Substitutions in an antibody Fv modelled against a Helicobacter tetratricopeptide repeat protein

Target, a tetratricopeptide repeat protein from an unclassified Helicobacter (possibly one domain of it): MDKHLLASIYDIKGEKEKVVKICRNILDSNPKDKEAEETLRRIATKNIDISELNKDMYNFFIKANSKDELNELERWLIGN

Starting Fv, with VH and VL each numbered sequentially: VH: EVQLVESGGGLVQPKGSLKLSCAASGFTFSDYEMNWVRQAPGKGLEWVARIDDKSFSYVTYYADSVKDRFTISRDDSQSMLYLQMNNLKTEDTAMYYCVRGLRAYWGQGTSVTVSS VL: DIQMTQSPASLSASVGETVTITCRASGNVLYLLAWFQQKQGKSPQLLVYNAYNLADGVPSRFSGSGSGTQYSLKINSLQPEDFGSYYCQHVLRAPSTFGGGTKLEIK

Predicted complex (target, then binder):
Amino acid sequence: MDKHLLASIYDIKGEKEKVVKICRNILDSNPKDKEAEETLRRIATKNIDISELNKDMYNFFIKANSKDELNELERWLIGN
Amino acid sequence: EVQLVESGGGLVQPKGSLKLSCAASGFTFSDYEMNWVRQAPGKGLEWVARIDDKSFSYVTYYADSVKDRFTISRDDSQSMLYLQMNNLKTEDTAMYYCVRGLRAYWGQGTSVTVSS
Amino acid sequence: DIQMTQSPASLSASVGETVTITCRASGNVLYLLAWFQQKQGKSPQLLVYNAYNLADGVPSRFSGSGSGTQYSLKINSLQPEDFGSYYCQHVLRAPSTFGGGTKLEIK
């Protein structure tokens, strides 16, 4: 079974530790595998407690990468 | 309760050999990658070797400083981890720790001294 | 290979203070970073895994933070039992290197 597919199946099942194990195994063989890297980043950011954030701010936080976007995120977090 | 108990350390001469063991209990050993980590006296921690679990075909990885001299192995039926150390050098002198990967637990260590 | 640079190498602080220890990686470790505490004469113990998650039994005054190449361990309201050495380790891929350590001394 394709390791990326297996990681996706465990991700859907909520088996985060298994997803991490599979992605690490991929990266041990191919350190530049971007799909495994993206999966690990996504899994790690789900550990942030988002009960205090709405979905739009969560998505903005994940994707924010310019000074203006980061400043907007900060203003939103302070206002809440 | 997770327990890792290392054994097999001792005093050995340079170019000698030594085999370390680690007995594991309190968790499903076959589900975990296992590591050896060492600490020279008064120094920091140095990762030595890793062996993957059964799901990843027990692939092994080594620090450059020990590659081709050390061999990590495991016996899942006995919940045992091993480190075969050959052609030992004085710089291999350290406390050797058995360490479970992913939410790590550490044993108490076994001391290896390589001296004439 | 990813190298870990830990700072400071040593730190003195009083009970009740807040301290921060930092690790910088030579490449992105994708939050796969652990923090360990080692008291004199003892084996290390896990404090934080996956950059943010406290290990079982670790007091809430410990917290991890960071992303990418820079991660921190924060100790709020320092207690006498927090004296010892602290190490970071990335576990992204082999070799899973450690930082050089931080010796925390309590005044």

All structures and binding effects described here were inferred by computation, not observed experimentally.

Design 1. With VH p.Asp31Arg and p.Glu33Ile, predicted binding weakened greatly relative to the starting Fv. In CDR-H1, the Asp31 backbone had hydrogen-bonded to target Lys21, and Glu33 had formed a salt bridge with target Arg24. The variant could not be placed reliably. Removing two acids and adding a base probably suited this positively charged patch poorly.

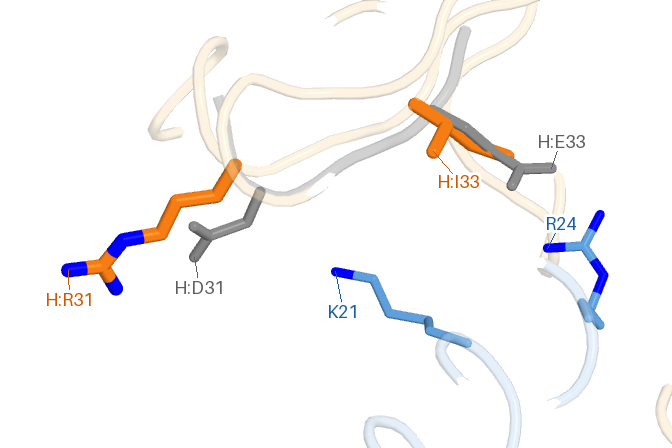
VH p.Glu33Ile and p.Asp31Arg on the earlier pose near target Lys21 and Arg24, with old side chains gray, new ones orange and target residues blue. The close-ups each come from a single predicted structure, whose polar contacts are dashed; only those that persist from model to model count as bonds in the text.

Design 2. When VL p.Leu32Phe and p.Leu92Pro were introduced into the starting Fv, the computed verdict was severe impairment. Leu32 in CDR-L1 had rested against target Val20, Arg24 and Leu40, and Leu92 in CDR-L3 against target Leu27. No dependable pose emerged. The ring may have crowded the site, or proline may have distorted its loop.

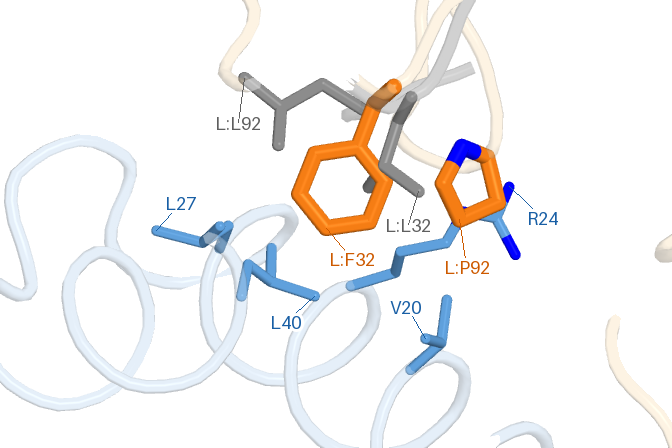
VL p.Leu32Phe and p.Leu92Pro on the earlier pose, with target Val20, Arg24, Leu27 and Leu40.

Design 3. The variant carrying VH p.Leu102Val and VL p.Leu30Met had predicted binding on par with the starting Fv, which was retained. In CDR-H3, the shorter valine lost leucine's contacts with target Lys21 and Arg24. In CDR-L1, methionine kept those with target Glu37 and Leu40 and also reached Arg41. The effects may have been small or may have cancelled.

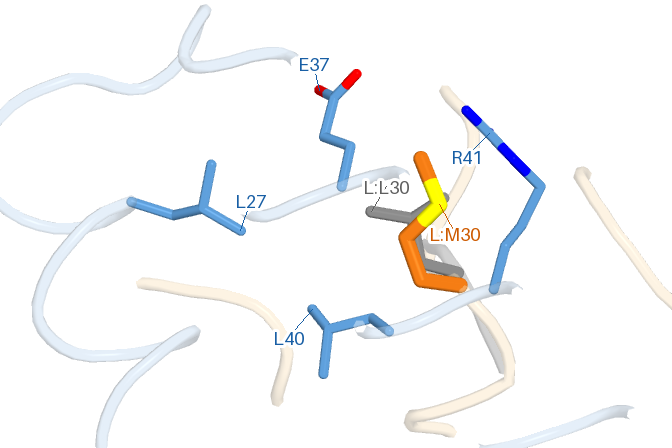
VL p.Leu30Met with target Leu27, Glu37, Leu40 and Arg41.

Design 4. VL p.Asn50Trp likely favored complex formation by a large margin, and this became the best design so far. Asn50 in CDR-L2 had made no persistent contact, whereas tryptophan lay against target Lys16, Glu17, Val20, Ile43 and Ala44. Its broad ring plausibly buried nonpolar surface that asparagine had left exposed. VH Tyr32 and Leu102 gained contact with target Glu17, and VL Tyr52 with target Ala44. Contacts of VH Arg50 and Tyr61 with target Asp28, and of VL Leu92 with target Leu27, were lost.

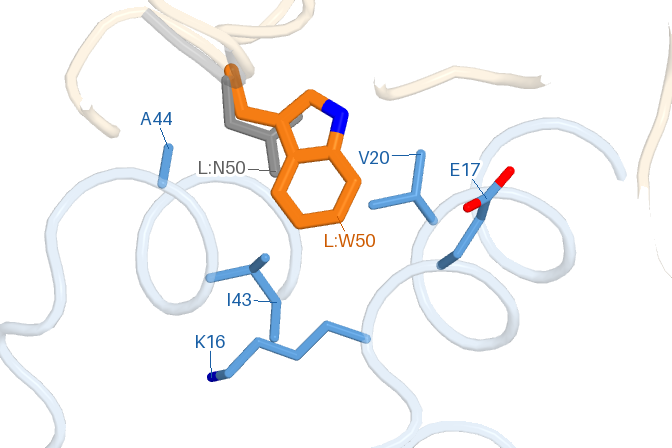
VL p.Asn50Trp, with the old binder laid onto the new pose, beside target Lys16, Glu17, Val20, Ile43 and Ala44.

Design 5. With VH p.Asp31Lys, VH p.Arg50Gln and VL p.Tyr31Asp, modelled binding fell far below design 4, and the pose was uncertain. VH Asp31 had bonded to target Lys21 through its backbone, and VH Arg50 had sat near the like-charged target Arg24. VL Tyr31 had covered target Arg41 and Ala44. Losing that ring, or adding lysine near target Lys21, may have outweighed any relief of repulsion.

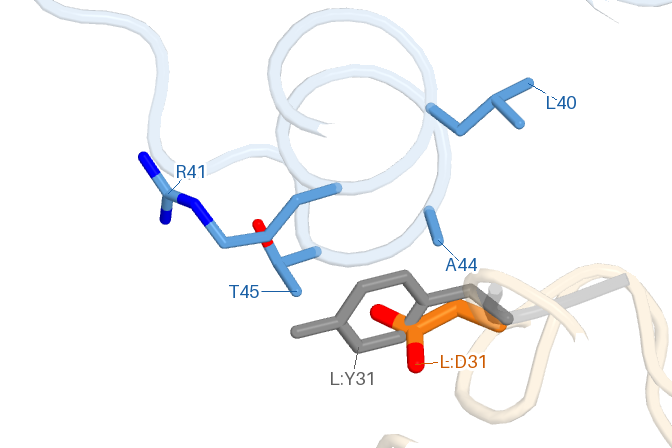
VL p.Tyr31Asp on the earlier pose, with target Leu40, Arg41, Ala44 and Thr45.

Design 6. When VH p.Asp31Leu, p.Arg50Glu and p.Asp53Lys were introduced, the prediction was weaker binding than design 4. Leu31 lost the backbone bond to target Lys21, and Glu50 only grazed target Arg24 despite its complementary charge. In CDR-H2, Lys53 gave up aspartate's salt bridge to target Lys21. VH Glu33 and Asp52 gained bridges to that lysine, which apparently did not compensate.

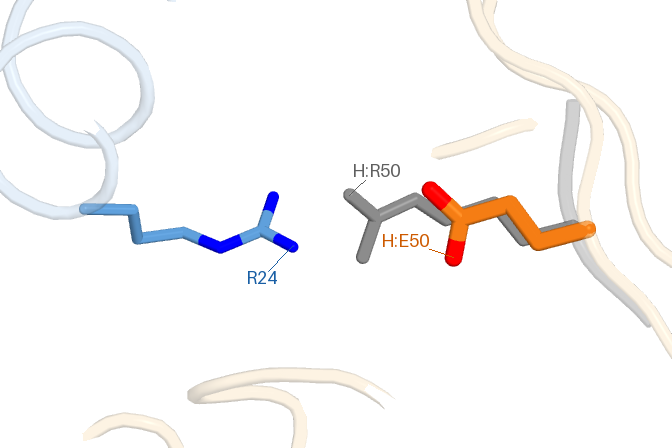
VH p.Arg50Glu with target Arg24.

Design 7. The VL p.Tyr31Asn, p.Trp50Asn and p.Tyr52Asn variant was computed to bind far more weakly than design 4. Asn31 kept target Ala44 but lost Arg41. Asn50 lost all of tryptophan's contacts, and Asn52 lost tyrosine's contacts with target Ala44 and Thr45. The pose shifted, restoring the earlier contacts with target Leu27 and Asp28. Given design 4, reverting the tryptophan probably explained much of the decline.

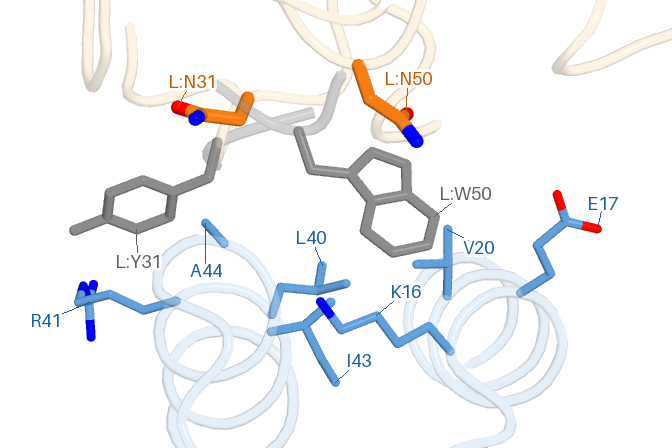
VL p.Trp50Asn and p.Tyr31Asn with target Lys16, Glu17, Val20, Leu40, Arg41, Ile43 and Ala44.

Design 8. VH p.Asp53Leu with VL p.Asn53Asp likely disfavored complex formation strongly relative to design 4. Leucine could not maintain the salt bridge to target Lys21. The new VL aspartate traded a hydrogen bond to the target Ala44 backbone for a salt bridge with target Lys16. VL Trp50 also lost target Ile43, while VH contacts with target Asp28 returned. The new ion pair seemingly did not offset these disturbances.

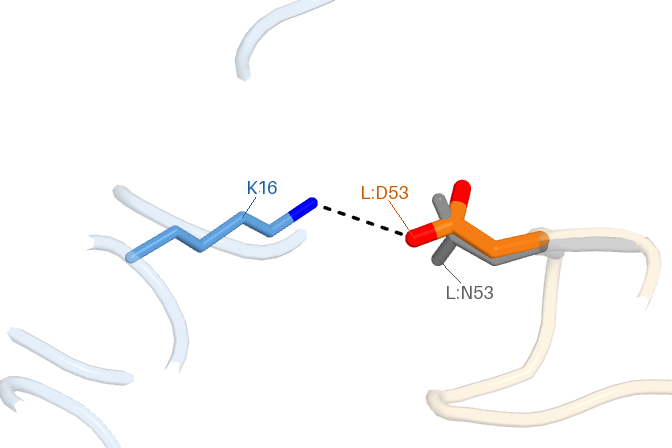
VL p.Asn53Asp, with the old binder laid onto the new pose, beside target Lys16.

Design 9. With VH p.Leu102Tyr alone, predicted binding dropped sharply from design 4. Leu102 had touched target Glu17, Val20 and Arg24 and made a backbone hydrogen bond to Glu17. Tyrosine kept only the packing against Glu17, and VH Tyr32 lost its contact with that residue. The ring was probably too bulky for this part of the target helix.

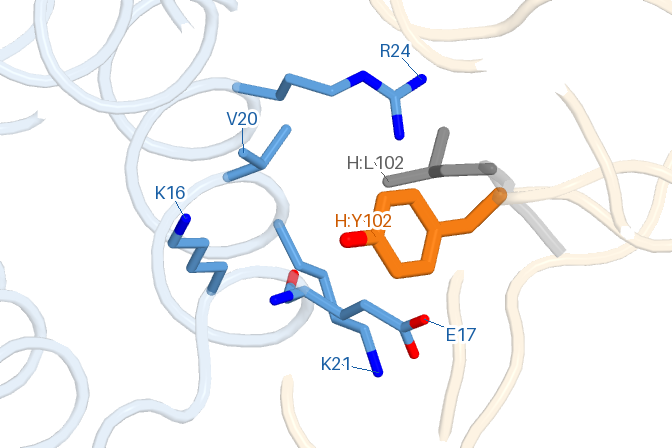
VH p.Leu102Tyr with target Lys16, Glu17, Val20, Lys21 and Arg24.

Design 10. When VH p.Arg50Tyr, VH p.Phe56Tyr and VL p.Tyr52Ser were introduced, the computed verdict was improvement, and this replaced design 4 as the best design so far. VH Tyr50 brushed target Lys21 and Arg24 without arginine's repelling charge. VH Tyr56 kept phenylalanine's contacts with target Lys21 and Asn25 but not Ile78. VL Ser52 exchanged packing on target Ala44 and Thr45 for a hydrogen bond to the Ala44 backbone. VH Glu33 and Asp52 gained salt bridges to target Lys21, while VH Asp31 lost its bond there. Better charge matching may have helped, although no substitution was isolated.

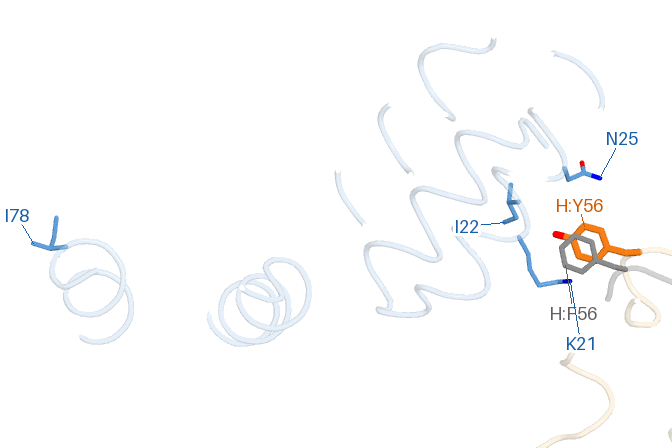
VH p.Phe56Tyr with target Lys21, Ile22, Asn25 and Ile78.

Design 11. For the variant with VH p.Glu33Ile, VH p.Arg103Gln and VL p.Leu92Ile, predicted binding was far weaker than for design 10. Ile33 touched target Lys21 but lacked glutamate's salt bridges to Lys21 and Arg24. Gln103 replaced a salt bridge to target Glu17 with a hydrogen bond and packing. Ile92 made a backbone bond to target Arg24, which leucine had only grazed. Losing the doubly paired glutamate seemed the likeliest cause.

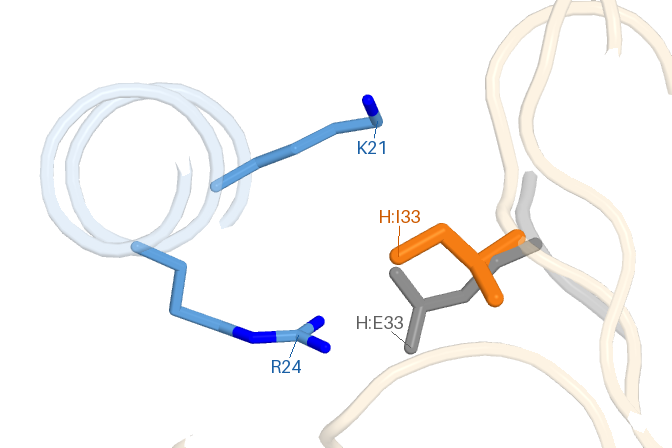
VH p.Glu33Ile with target Lys21 and Arg24.

Design 12. VH p.Glu33Ser, VL p.Leu32Tyr and VL p.Ser52Arg together likely disfavored complex formation greatly relative to design 10. No reliable pose was obtained. The original residues had respectively bridged target Lys21 and Arg24, packed against target Val20, Arg24 and Leu40, and bonded to the target Ala44 backbone. Lost charge pairing and crowding by larger side chains were both plausible explanations.

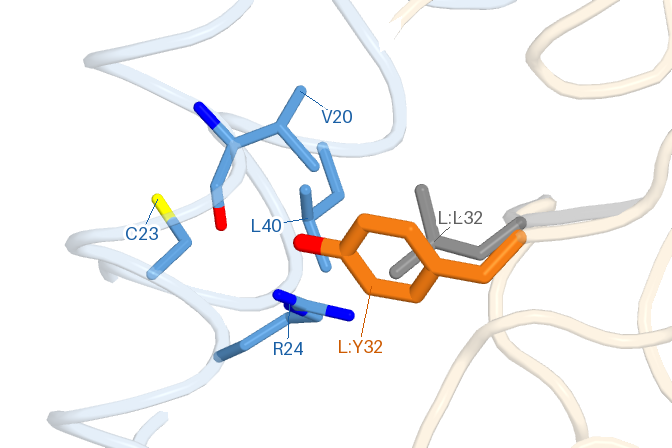
VL p.Leu32Tyr on the earlier pose, with target Val20, Cys23, Arg24 and Leu40.

Design 13. With VH p.Leu102Pro and p.Arg103Val, predicted binding improved over design 10, making this the best design so far. Pro102 lay against target Glu17 and Lys21, giving up leucine's contacts with Val20 and Arg24 and its backbone bond to Glu17. Val103 replaced arginine's salt bridge to target Glu17 with packing and a backbone bond of its own. The compact pair may have steadied CDR-H3 against the helix, although their contributions could not be separated.

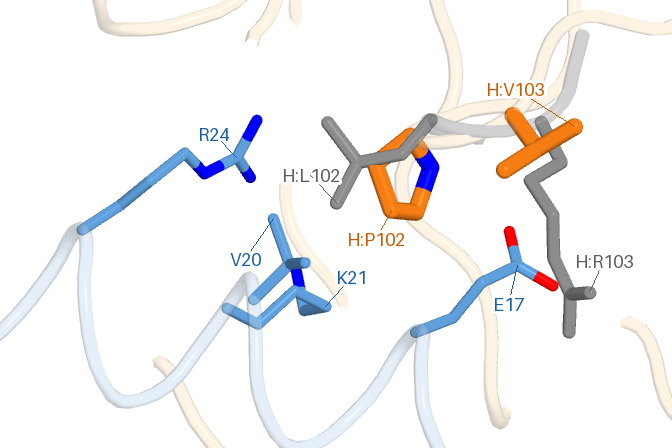
VH p.Leu102Pro and p.Arg103Val with target Glu17, Val20, Lys21 and Arg24.

Design 14. When VH p.Glu33Tyr, VH p.Tyr56Asp and VL p.Asn53Asp were introduced, the prediction was severe impairment relative to design 13, with no trustworthy pose. The substitutions removed the acid bridging target Lys21 and Arg24, the ring covering target Lys21 and Asn25, and the amide bonding to target Lys46 and the Ala44 backbone. Any of these losses could have contributed.

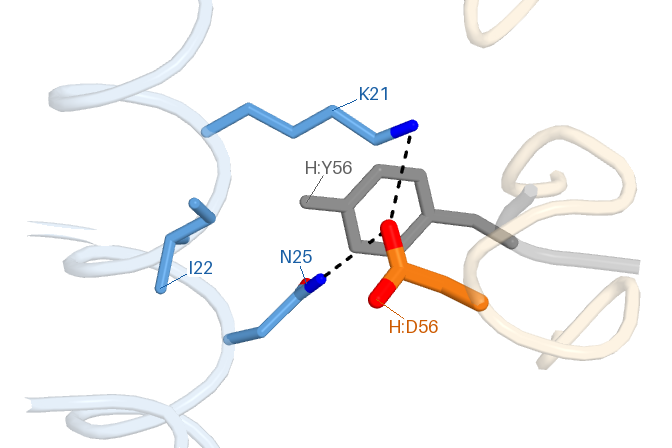
VH p.Tyr56Asp with target Lys21, Ile22 and Asn25.

Design 15. The VH p.Tyr32Phe variant had modelled binding comparable to design 13, which was retained. Both rings made only marginal contact with target Glu17, suggesting that the hydroxyl contributed little. A salt bridge appeared between VH Arg100 and target Glu17 without evident benefit.

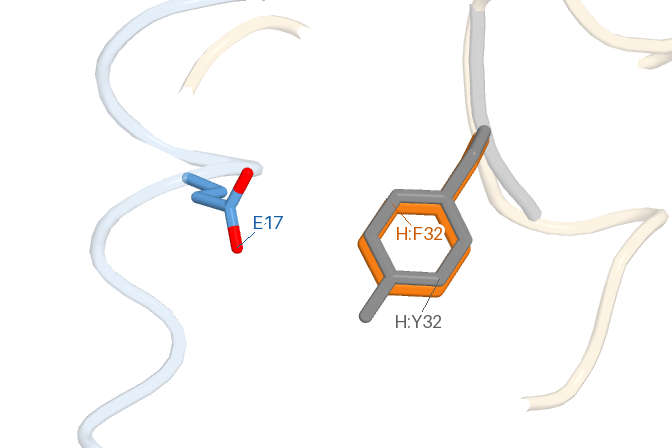
VH p.Tyr32Phe with target Glu17.

Design 16. VL p.Leu30Asp likely left complex formation about as favorable as in design 13, and was not carried forward. Aspartate lost leucine's contact with target Leu40 and stayed against the like-charged target Glu37, while VH Arg100 again bridged to target Glu17. The contacts did not clearly explain this tolerance, but design 3 had also suggested a permissive position.

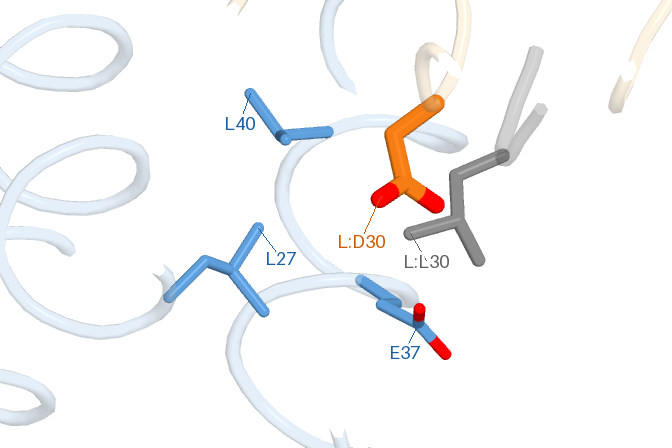
VL p.Leu30Asp with target Leu27, Glu37 and Leu40.

Design 17. With VH p.Asp53Ser, VH p.Pro102Gly and VL p.Ser52Asn, predicted binding weakened relative to design 13. Ser53 lost the salt bridge to target Lys21, and Gly102 lost proline's contacts with target Glu17 and Lys21. Asn52 merely brushed target Ala44 instead of bonding to its backbone. VH Val103 also disengaged from target Glu17, perhaps because glycine loosened the loop. New hydrogen bonds from VH Tyr50 to target Lys21 and from the VL Leu92 backbone to target Arg24 apparently did not compensate.

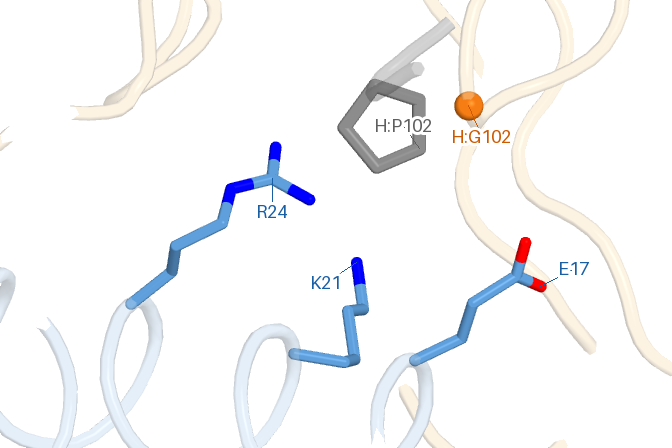
VH p.Pro102Gly with target Glu17, Lys21 and Arg24.

Design 13 was the best overall, with a confidently modelled interface and far stronger predicted binding than the starting Fv. It carried VH p.Arg50Tyr, p.Phe56Tyr, p.Leu102Pro and p.Arg103Val, and VL p.Asn50Trp and p.Tyr52Ser.

Final Fv: VH: EVQLVESGGGLVQPKGSLKLSCAASGFTFSDYEMNWVRQAPGKGLEWVAYIDDKSYSYVTYYADSVKDRFTISRDDSQSMLYLQMNNLKTEDTAMYYCVRGPVAYWGQGTSVTVSS VL: DIQMTQSPASLSASVGETVTITCRASGNVLYLLAWFQQKQGKSPQLLVYWASNLADGVPSRFSGSGSGTQYSLKINSLQPEDFGSYYCQHVLRAPSTFGGGTKLEIK

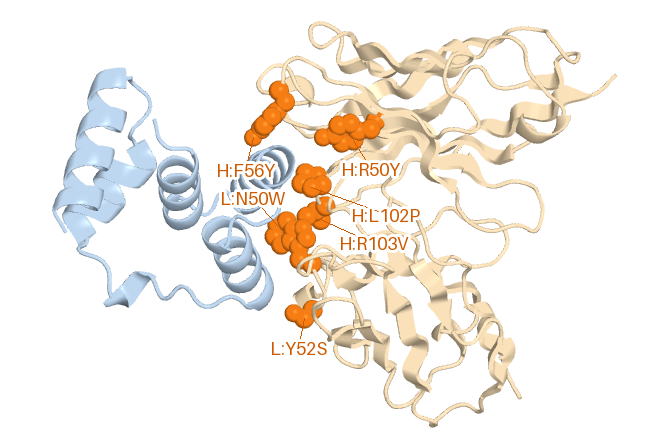
The final complex, with the target pale blue, the binder pale orange and side chains that differ from the start shown as orange spheres.

The predictions favored a broad aromatic side chain over target Lys16, Glu17, Val20, Ile43 and Ala44. VL Trp50 supplied it, in the only gain traceable to a single substitution. Nearby, the favored design kept VL Tyr31 over target Arg41 and Ala44, and VL Leu32 against target Val20, Arg24 and Leu40. The small polar VL Ser52 and Asn53 bonded to the target Ala44 backbone.

Around target Lys21 and Arg24, the predictions favored acids at VH 33, 52 and 53, accompanied by uncharged rings at VH 50 and 56. In the final model, VH Tyr50 and the VL Val91 backbone also hydrogen-bonded to target Arg24. At target Glu17, the compact VH Pro102 and Val103 were preferred as a pair, and a salt bridge from VH 103 was dispensable. VL 30 and VH 32 tolerated the changes tried.

The clearest substitution to avoid was tyrosine at VH 102. Predicted binding also fell whenever VH Glu33, VH Asp53 or VL Tyr31 was replaced, a ring was placed at VL 32, or aspartate was placed at VL 53, although these changes were only tested alongside others.